Substitutions in a minibinder against a LuxR family regulatory protein

A phenylalanine on one of the target's helices lay at the centre of the site, with a second on a loop and a tyrosine nearby. The target was a regulatory LuxR family protein from Tissierellia, possibly a single domain of it, and the binder was a helical protein of 87 residues. All structures and effects described here were computed from predicted interfaces, and none was measured.

Target sequence: MNDNLDIYYLSGYDILKKMITNMKYEKNIRVKDFKFKEYGEDSVFLINSAYIDFLKEFIKRHNKRTYIYSHGFSYYSYMKTETLGANYFYIIDDYEVVKEFLTKLVKLEEIDINRDKNFLSFEDMELIKYYTMSDGFSDVAEKFFYSQKGLSSKFSRIYKKLGIRGFNQLYMASIKRGLFSRDDFLQYLFYTSIS

Starting binder: MSRRERRRRRFRELFLKIRAKSRKLLERFIEEYGSDSKEIKSEIRAARKAINSHNPVKLRNIYFALRELLDDEEEDPEFDEFESLLN

This is the structural model for those sequences.
């Protein structure tokens, strides 16, 4: 933990840029335009996923304190970010979700997708994979050692994270966010895609 | 000329214009940061590759990055049109 937090951001033209530049921060929090130089040891970098290929070496060098974000979940951005060892998250165009993320970023330290209720975790993605490949809900529950009710709760939270209401929308939401192709072998393509 | 053909021609015109603008932005970026700086050599290479890639998404992204890094806040209606045609 440190007493000051510098946040260097390189955003796109999106709601995050408007919010991060207009939010009021505590005195020990300083929000600055991204630059390649003159940053302290206690700084974090907030970078739009559009810039991953451009900033690949910078992200790799500063991976533990670099946060890469996308609009909606992007499997490509997630895998690239993970390969570089940096932190990935996504936002949707919902003011309260973006505000909640920024509040966590300025207070803390760590955004753990696997433990944050607003992001798809690795387990969430595995659950989606097995559900789309299985003979039914019961097979998934047995595979993951959940009760039927417990698994239903997990999928309700997954649907909320994706902004959908149920399984009928899961396929299209997954395609829209790059999790699956429109082809019939969605789960296979999701896990083998380099897109 | 059909409507589809006019749209394809316009998109290609915009692509070439944005690529030319991106090349000028890269020249400004190199001038400001120095081409022999160890910390940005990879970024200069990545930017040149993206500009020369013939990939409109990569071009859109590098154009954004260079403008942001150079604090270029001028409106660019041609870029806005280019981006709208990507979607």
């Amino acid at each position: 933990m440190n007493d000051n937090l510098d946040i260097y951001y390189l955003s796109g033209y999106d709601i995050l840029k408007k919010m991060i530049t207009n939010m009021k921060y505590e005195k020990n929090i300083r929000v600055k335009d991204f630059k390649f130089k003159e940053y302290g040891e206690d700084s974090v970098f907030l970078i739009n996923s559009a810039y991953i290929d451009f900033l690949k070496e910078f992200i790799k060098r500063h991976n533990k304190r670099t946060y890469i974000y996308s609009h909606g979940f992007s499997y490509y951005s997630y895998m690239k970010t993970e390969t570089l060892g940096a932190n990935y998250f996504y936002i949707i165009d919902d003011y309260e979700v973006v505000k909640e993320f920024l509040t966590k970023l300025v207070k803390l330290e760590e955004i753990d997708i696997n433990r944050d209720k607003n992001f798809l975790s690795f387990e969430d993605m595995e659950l989606i994979k097995y559900y789309t490949m299985s003979d039914g809900f019961s097979d998934v529950a047995e595979k993951f050692f959940y009760s039927q009710k417990g698994l239903s709760s997990k999928f309700s939270r997954i649907y909320k994270k994706l902004g959908i209401r149920g399984f009928n929308q899961l396929y299209m939401a997954s395609i829209k966010r790059g999790l699956f192709s429109r082809d019939d072998f969605l789960q296979y393509l999701f896990y083998t895609s380099i897109s | 000329m059909s409507r589809r053909e006019r749209r394809r021609r316009r998109f290609r015109e915009l692509f070439l214009k944005i690529r030319a603008k991106s090349r000028k932005l890269l020249e400004r970026f190199i001038e400001e940061y120095g081409s022999d700086s160890k910390e940005i050599k990879s970024e200069i290479r990545a930017a040149r590759k993206a500009i020369n890639s013939h990939n409109p998404v990569k071009l859109r992204n590098i154009y954004f990055a260079l403008r942001e890094l150079l604090d270029d806040e001028e409106e660019d209606p041609e870029f806005d049109e280019f981006e709208s045609l990507l979607n």

Each mutant was made from, and compared with, the parent sequence, meaning the best design up to that point.

Mutant 1. Asn61Asp/Glu68His altered the binder's third helix, where Asn61 lay against target Ala50, and Glu68 touched target Leu10 and formed a salt bridge with Lys17. With this pair, the predicted affinity rose, and the mutant became the parent sequence. Asp61 stayed on Ala50. His68 kept Leu10 and traded the salt bridge for a backbone hydrogen bond with target Lys35, while binder Phe11 reached target Ile194. Histidine may have suited this partly nonpolar spot, but neither substitution was tested alone.

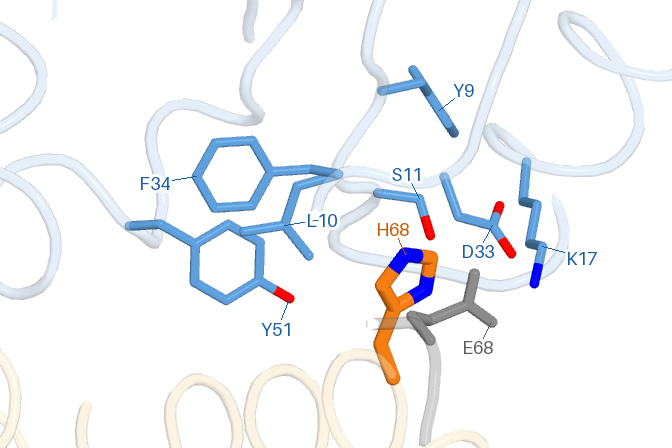
Glu68His near target Leu10, Lys17, Asp33 and Phe34, with the old side chain in gray, the new one in orange and target residues in blue. The close-ups each come from a single predicted structure, whose polar contacts are dashed; some don't hold up in repeat predictions, and the text doesn't count them.

Mutant 2. Glu43Ile replaced a second-helix glutamate that rested on target Phe36 and Phe54. This variant's computed affinity decreased relative to the parent. Ile43 kept both rings and added target Leu55, but the binder shifted, gaining contacts with target Phe58 and Tyr13 and losing those with Ile194 and Glu57. Nonpolar character alone was apparently not enough here.

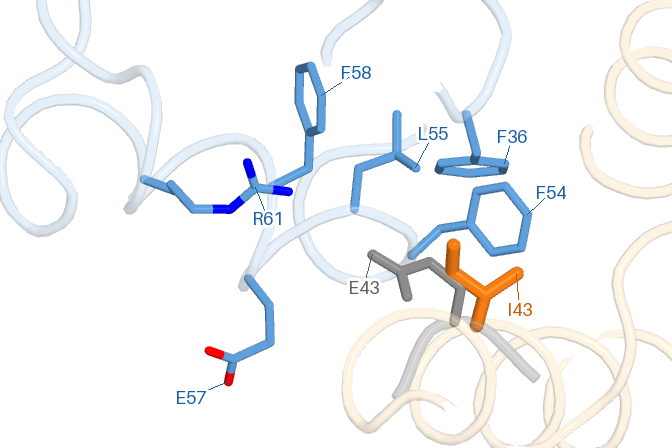
Glu43Ile among target Phe36, Phe54 and Leu55.

Mutant 3. Ile62Arg changed a third-helix residue that sat against target Phe54. In the model, it appeared to impair binding severely. No reliable bound arrangement emerged. A long, charged side chain probably could not replace the compact hydrocarbon next to that ring.

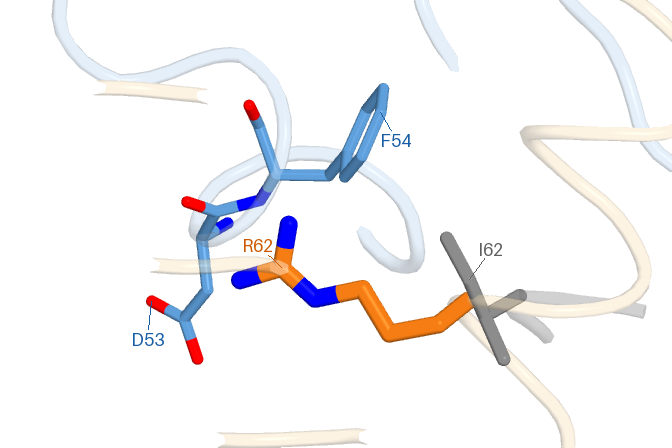
Ile62Arg beside target Asp53 and Phe54.

Mutant 4. Glu43Asp/Asp71Glu shortened the binder's acid on target Phe36 and Phe54, and lengthened a loop acid that paired with target Lys35 close to the like-charged Asp33. With these substitutions, the predicted affinity fell sharply. The binder could not be placed with confidence. Aspartate may have brought its charge to the rings with too little hydrocarbon to cover them, though Asp71Glu could also have contributed.

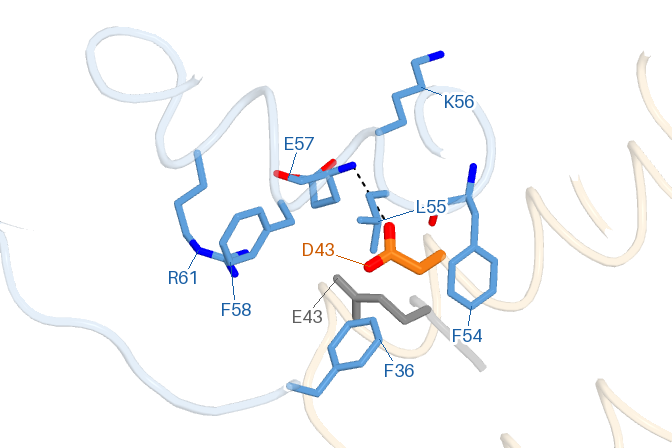
Glu43Asp with target Phe36, Phe54 and neighbouring helix residues.

Mutant 5. His54Asn/Phe64Gln changed a binder loop residue with no lasting target contact and a third-helix ring lying on target Gly12 and Tyr13. The variant roughly matched the parent in computed affinity and was not kept. Asn54 made no steady contact either, Gln64 only grazed target Tyr51, and the binder moved, parting Phe11 from target Ile194. The contacts did not explain why these losses cost so little.

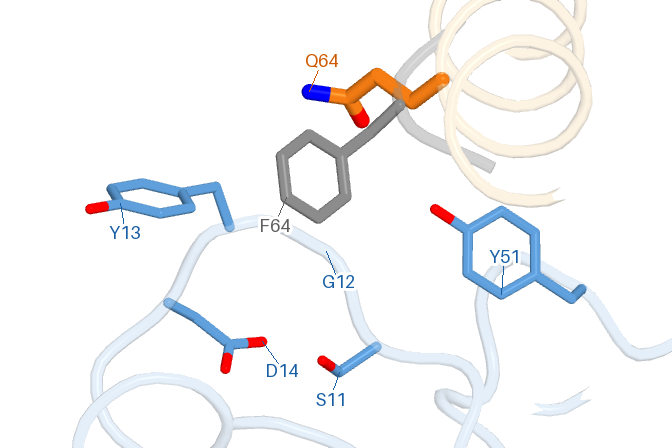
Phe64Gln near target Gly12, Tyr13 and Tyr51.

Mutant 6. Glu43Gln removed the charge from the binder side chain on target Phe36 and Phe54 while preserving its length. As modelled, it appeared to weaken binding. Like isoleucine, Gln43 kept both rings and reached target Leu55. Contacts with target Phe58 and Tyr13 again formed elsewhere, and binder Ser42 again left target Glu57. That shared rearrangement may have been unfavorable, and neutralizing the position was evidently no gain in itself.

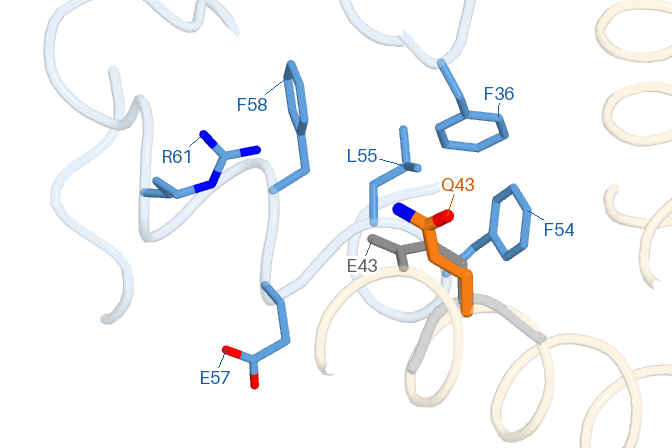
Glu43Gln among target Phe36, Phe54 and Leu55.

Mutant 7. Arg12Glu/Ala65Ser reversed a first-helix charge that brushed target Ser193 and Ile194, and added a hydroxyl to the third-helix alanine facing target Tyr51. With both in place, the expected affinity dropped steeply. The prediction gave no trustworthy complex. A polar group may have been poorly tolerated against the tyrosine ring, but its effect could not be separated from the charge reversal.

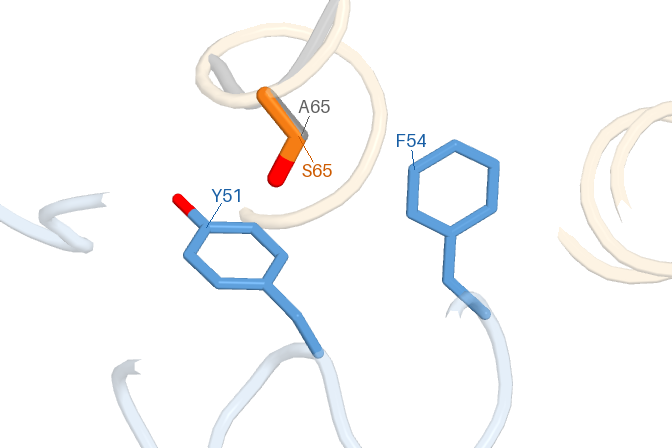
Ala65Ser laid onto the parent's pose, beside target Tyr51 and Phe54.

Mutant 8. Ala65Leu enlarged that same binder alanine on target Tyr51. This variant's predicted affinity increased, and it became the parent sequence. Leu65 spanned target Leu10, Tyr51 and Phe54. Binder Phe29 also reached Phe54, His68 hydrogen-bonded to the backbone of target Phe34, and Asp71 no longer sat close to target Asp33, although Ser42 lost its hold on target Glu57. Leucine probably filled a hydrophobic hollow that alanine had left partly empty.

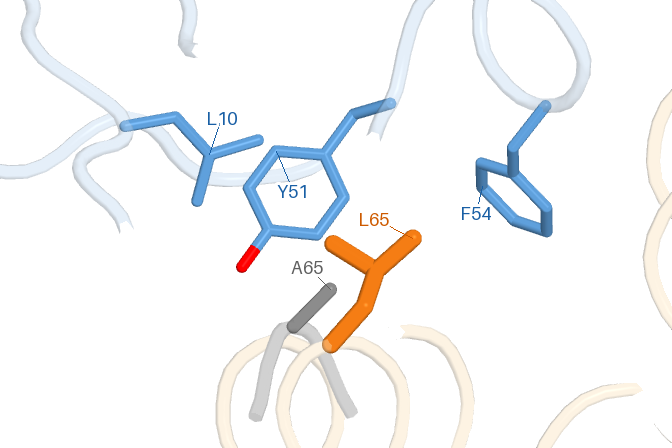
Ala65Leu between target Leu10, Tyr51 and Phe54.

Mutant 9. Phe64Val put a small, branched side chain in place of the binder ring on target Tyr13. The modelled substitution appeared to impair binding. Val64 made only glancing contact with target Tyr13 and Tyr51. Since glutamine had been tolerated here in mutant 5, alongside another substitution, loss of the ring was an incomplete explanation. Valine's short reach or poor helix propensity may have mattered.

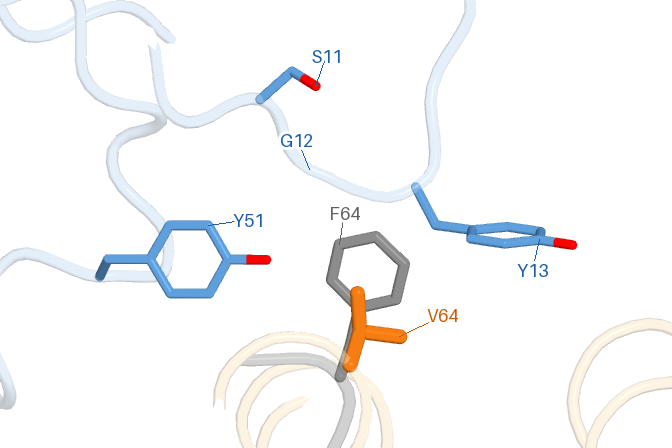
Phe64Val near target Tyr13 and Tyr51.

Mutant 10. Phe29Thr/Ser42His altered a first-helix ring touching target Phe36 and Phe54, and a second-helix serine that just reached target Glu57. With this pair, the computed affinity fell heavily. His42 settled against Glu57, but Thr29 had no stable target partner. The binder shifted, separating Leu69 from target Phe54 and Asp61 from target Ala50. New polar bonds to target Asp183 and Lys35 did not compensate. Lost aromatic packing was a plausible cause, though it was not isolated.

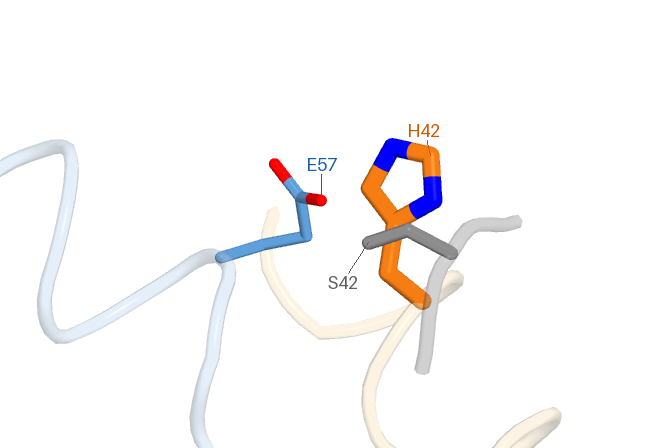
Ser42His beside target Glu57.

Mutant 11. Tyr33Phe/Leu86Val removed the hydroxyl from a first-helix ring on target Phe36 and trimmed a fourth-helix residue with no persistent target contact. The variant's predicted affinity was about level with that of the parent, which was retained. Phe33 still lay on Phe36, Val86 found no partner, and a shift brought binder Ala46 to target Asp53. The ring seemed to serve without its hydroxyl.

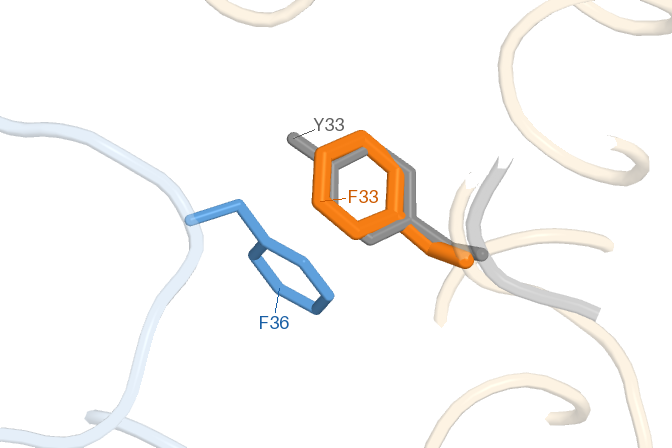
Tyr33Phe against target Phe36.

Mutant 12. Leu65Ile/Glu83Asp changed the binder leucine spanning target Leu10, Tyr51 and Phe54, and shortened a fourth-helix glutamate on target Tyr13. In the model, the pair appeared to damage binding badly. Ile65 kept the two rings but missed Leu10, and Asp83 let go of Tyr13. As the binder moved, Phe29 and Ala47 left target Phe54 and Asp61 left target Ala50. Branching close to the backbone may have fitted the hollow poorly, but the shorter acid could share the blame.

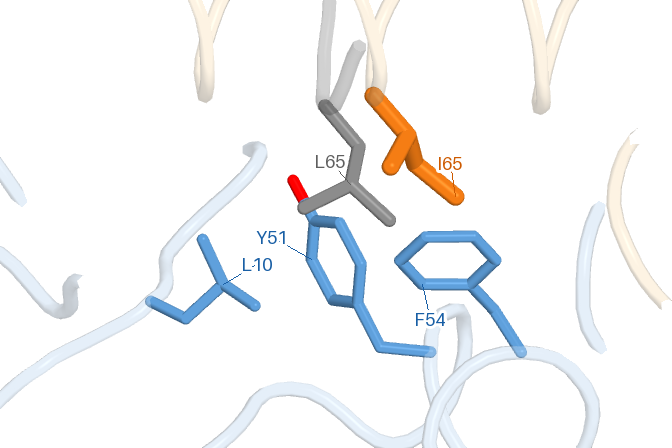
Leu65Ile with target Leu10, Tyr51 and Phe54.

Mutant 13. Glu43Asp/Asp61Asn shortened the binder's acid on target Phe36 and Phe54 and restored the original asparagine facing target Ala50. With these substitutions, the predicted affinity fell a long way. No dependable binding pose was found. Glu43Asp was common to this mutant and mutant 4, which made it the likelier cause, although it was never tried alone.

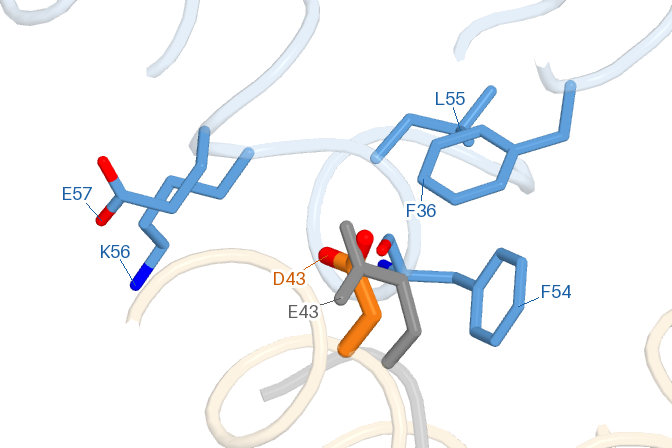
Glu43Asp near target Phe36, Phe54 and Leu55.

Mutant 14. Phe11Tyr added a hydroxyl to a first-helix ring then resting on target Phe190. The variant's computed affinity was close to the parent's, and it was not carried forward. The binder shifted and Tyr11 held no steady contact, suggesting that this outlying patch contributed little.

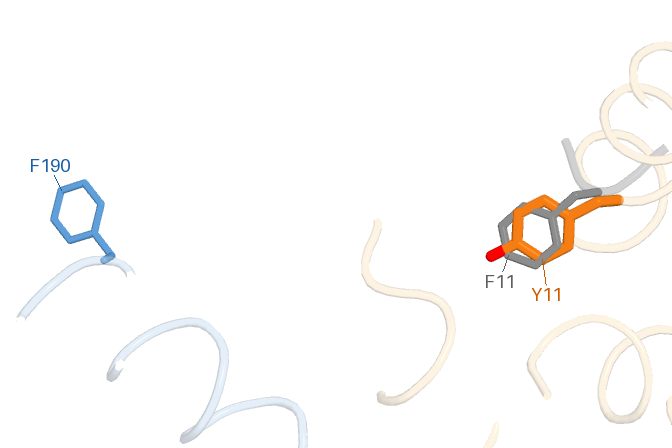
Phe11Tyr near target Phe190.

Mutant 15. Glu43Phe/Glu75Arg placed a ring where the binder's glutamate met target Phe36 and Phe54, and reversed the charge of a loop residue with no regular target contact. The modelled pair appeared to enhance binding and was kept. Phe43 lay against both target rings, while Arg75 remained without a partner. The binder shifted so that Lys38 formed a salt bridge with target Glu57 and Glu39 also touched that residue, although Phe29 and Ala47 left target Phe54 and Asp61 left target Ala50. A broad aromatic face may have suited the rings better than the other side chains tried, but a contribution from Arg75 was not excluded.

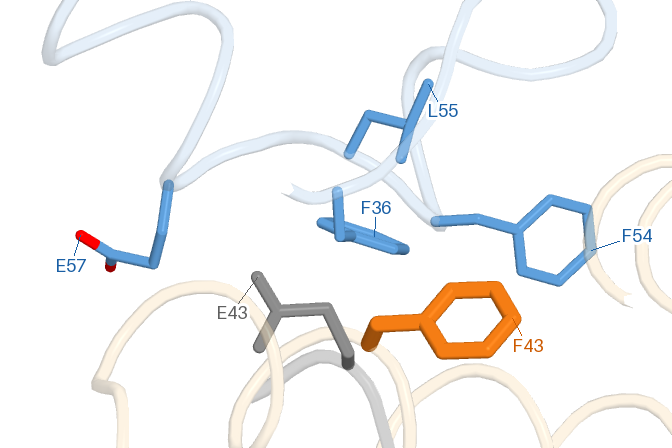
Glu43Phe with target Phe36, Phe54 and Glu57.

Mutant 15 was the best design overall, carrying Glu43Phe/Asn61Asp/Ala65Leu/Glu68His/Glu75Arg. Its interface was confidently modelled, and its predicted binding was far better than that of the starting binder.

Final binder: MSRRERRRRRFRELFLKIRAKSRKLLERFIEEYGSDSKEIKSFIRAARKAINSHNPVKLRDIYFLLRHLLDDEERDPEFDEFESLLN

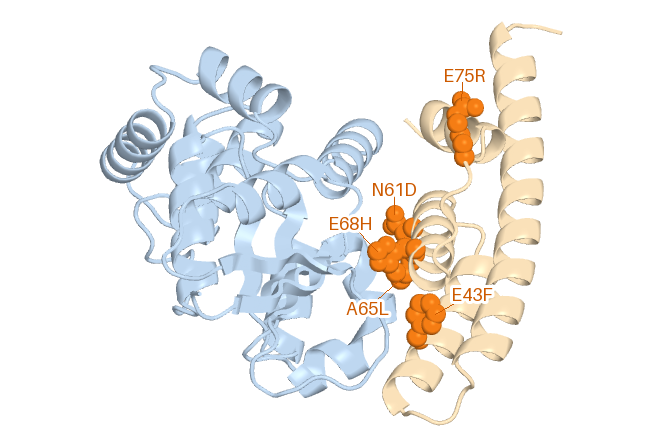
The whole final complex, with the target in pale blue, the binder in pale orange and side chains that differ from the start as orange spheres.

The predictions favored a binder that covered target Phe36, Phe54, Tyr51 and Leu10 with well-fitted nonpolar side chains. The clearest gain was leucine at binder position 65, supported by isoleucine at 62 on target Phe54. The best design also had phenylalanine at 43 against both target phenylalanines, and rings at 29 and 33 on Phe36, with tyrosine or phenylalanine acceptable at 33. Around this core, binder His68 hydrogen-bonded to the target's Phe34–Lys35 loop, and binder Lys38, Glu39 and Asp71 paired with target Glu57, Arg61 and Lys35, respectively, though none of these bonds was tested separately. The models argued against arginine at binder position 62, isoleucine or glutamine at 43, and valine at 64. On the weaker evidence of paired substitutions, they also disfavored aspartate at 43, threonine at 29, and serine or isoleucine at 65.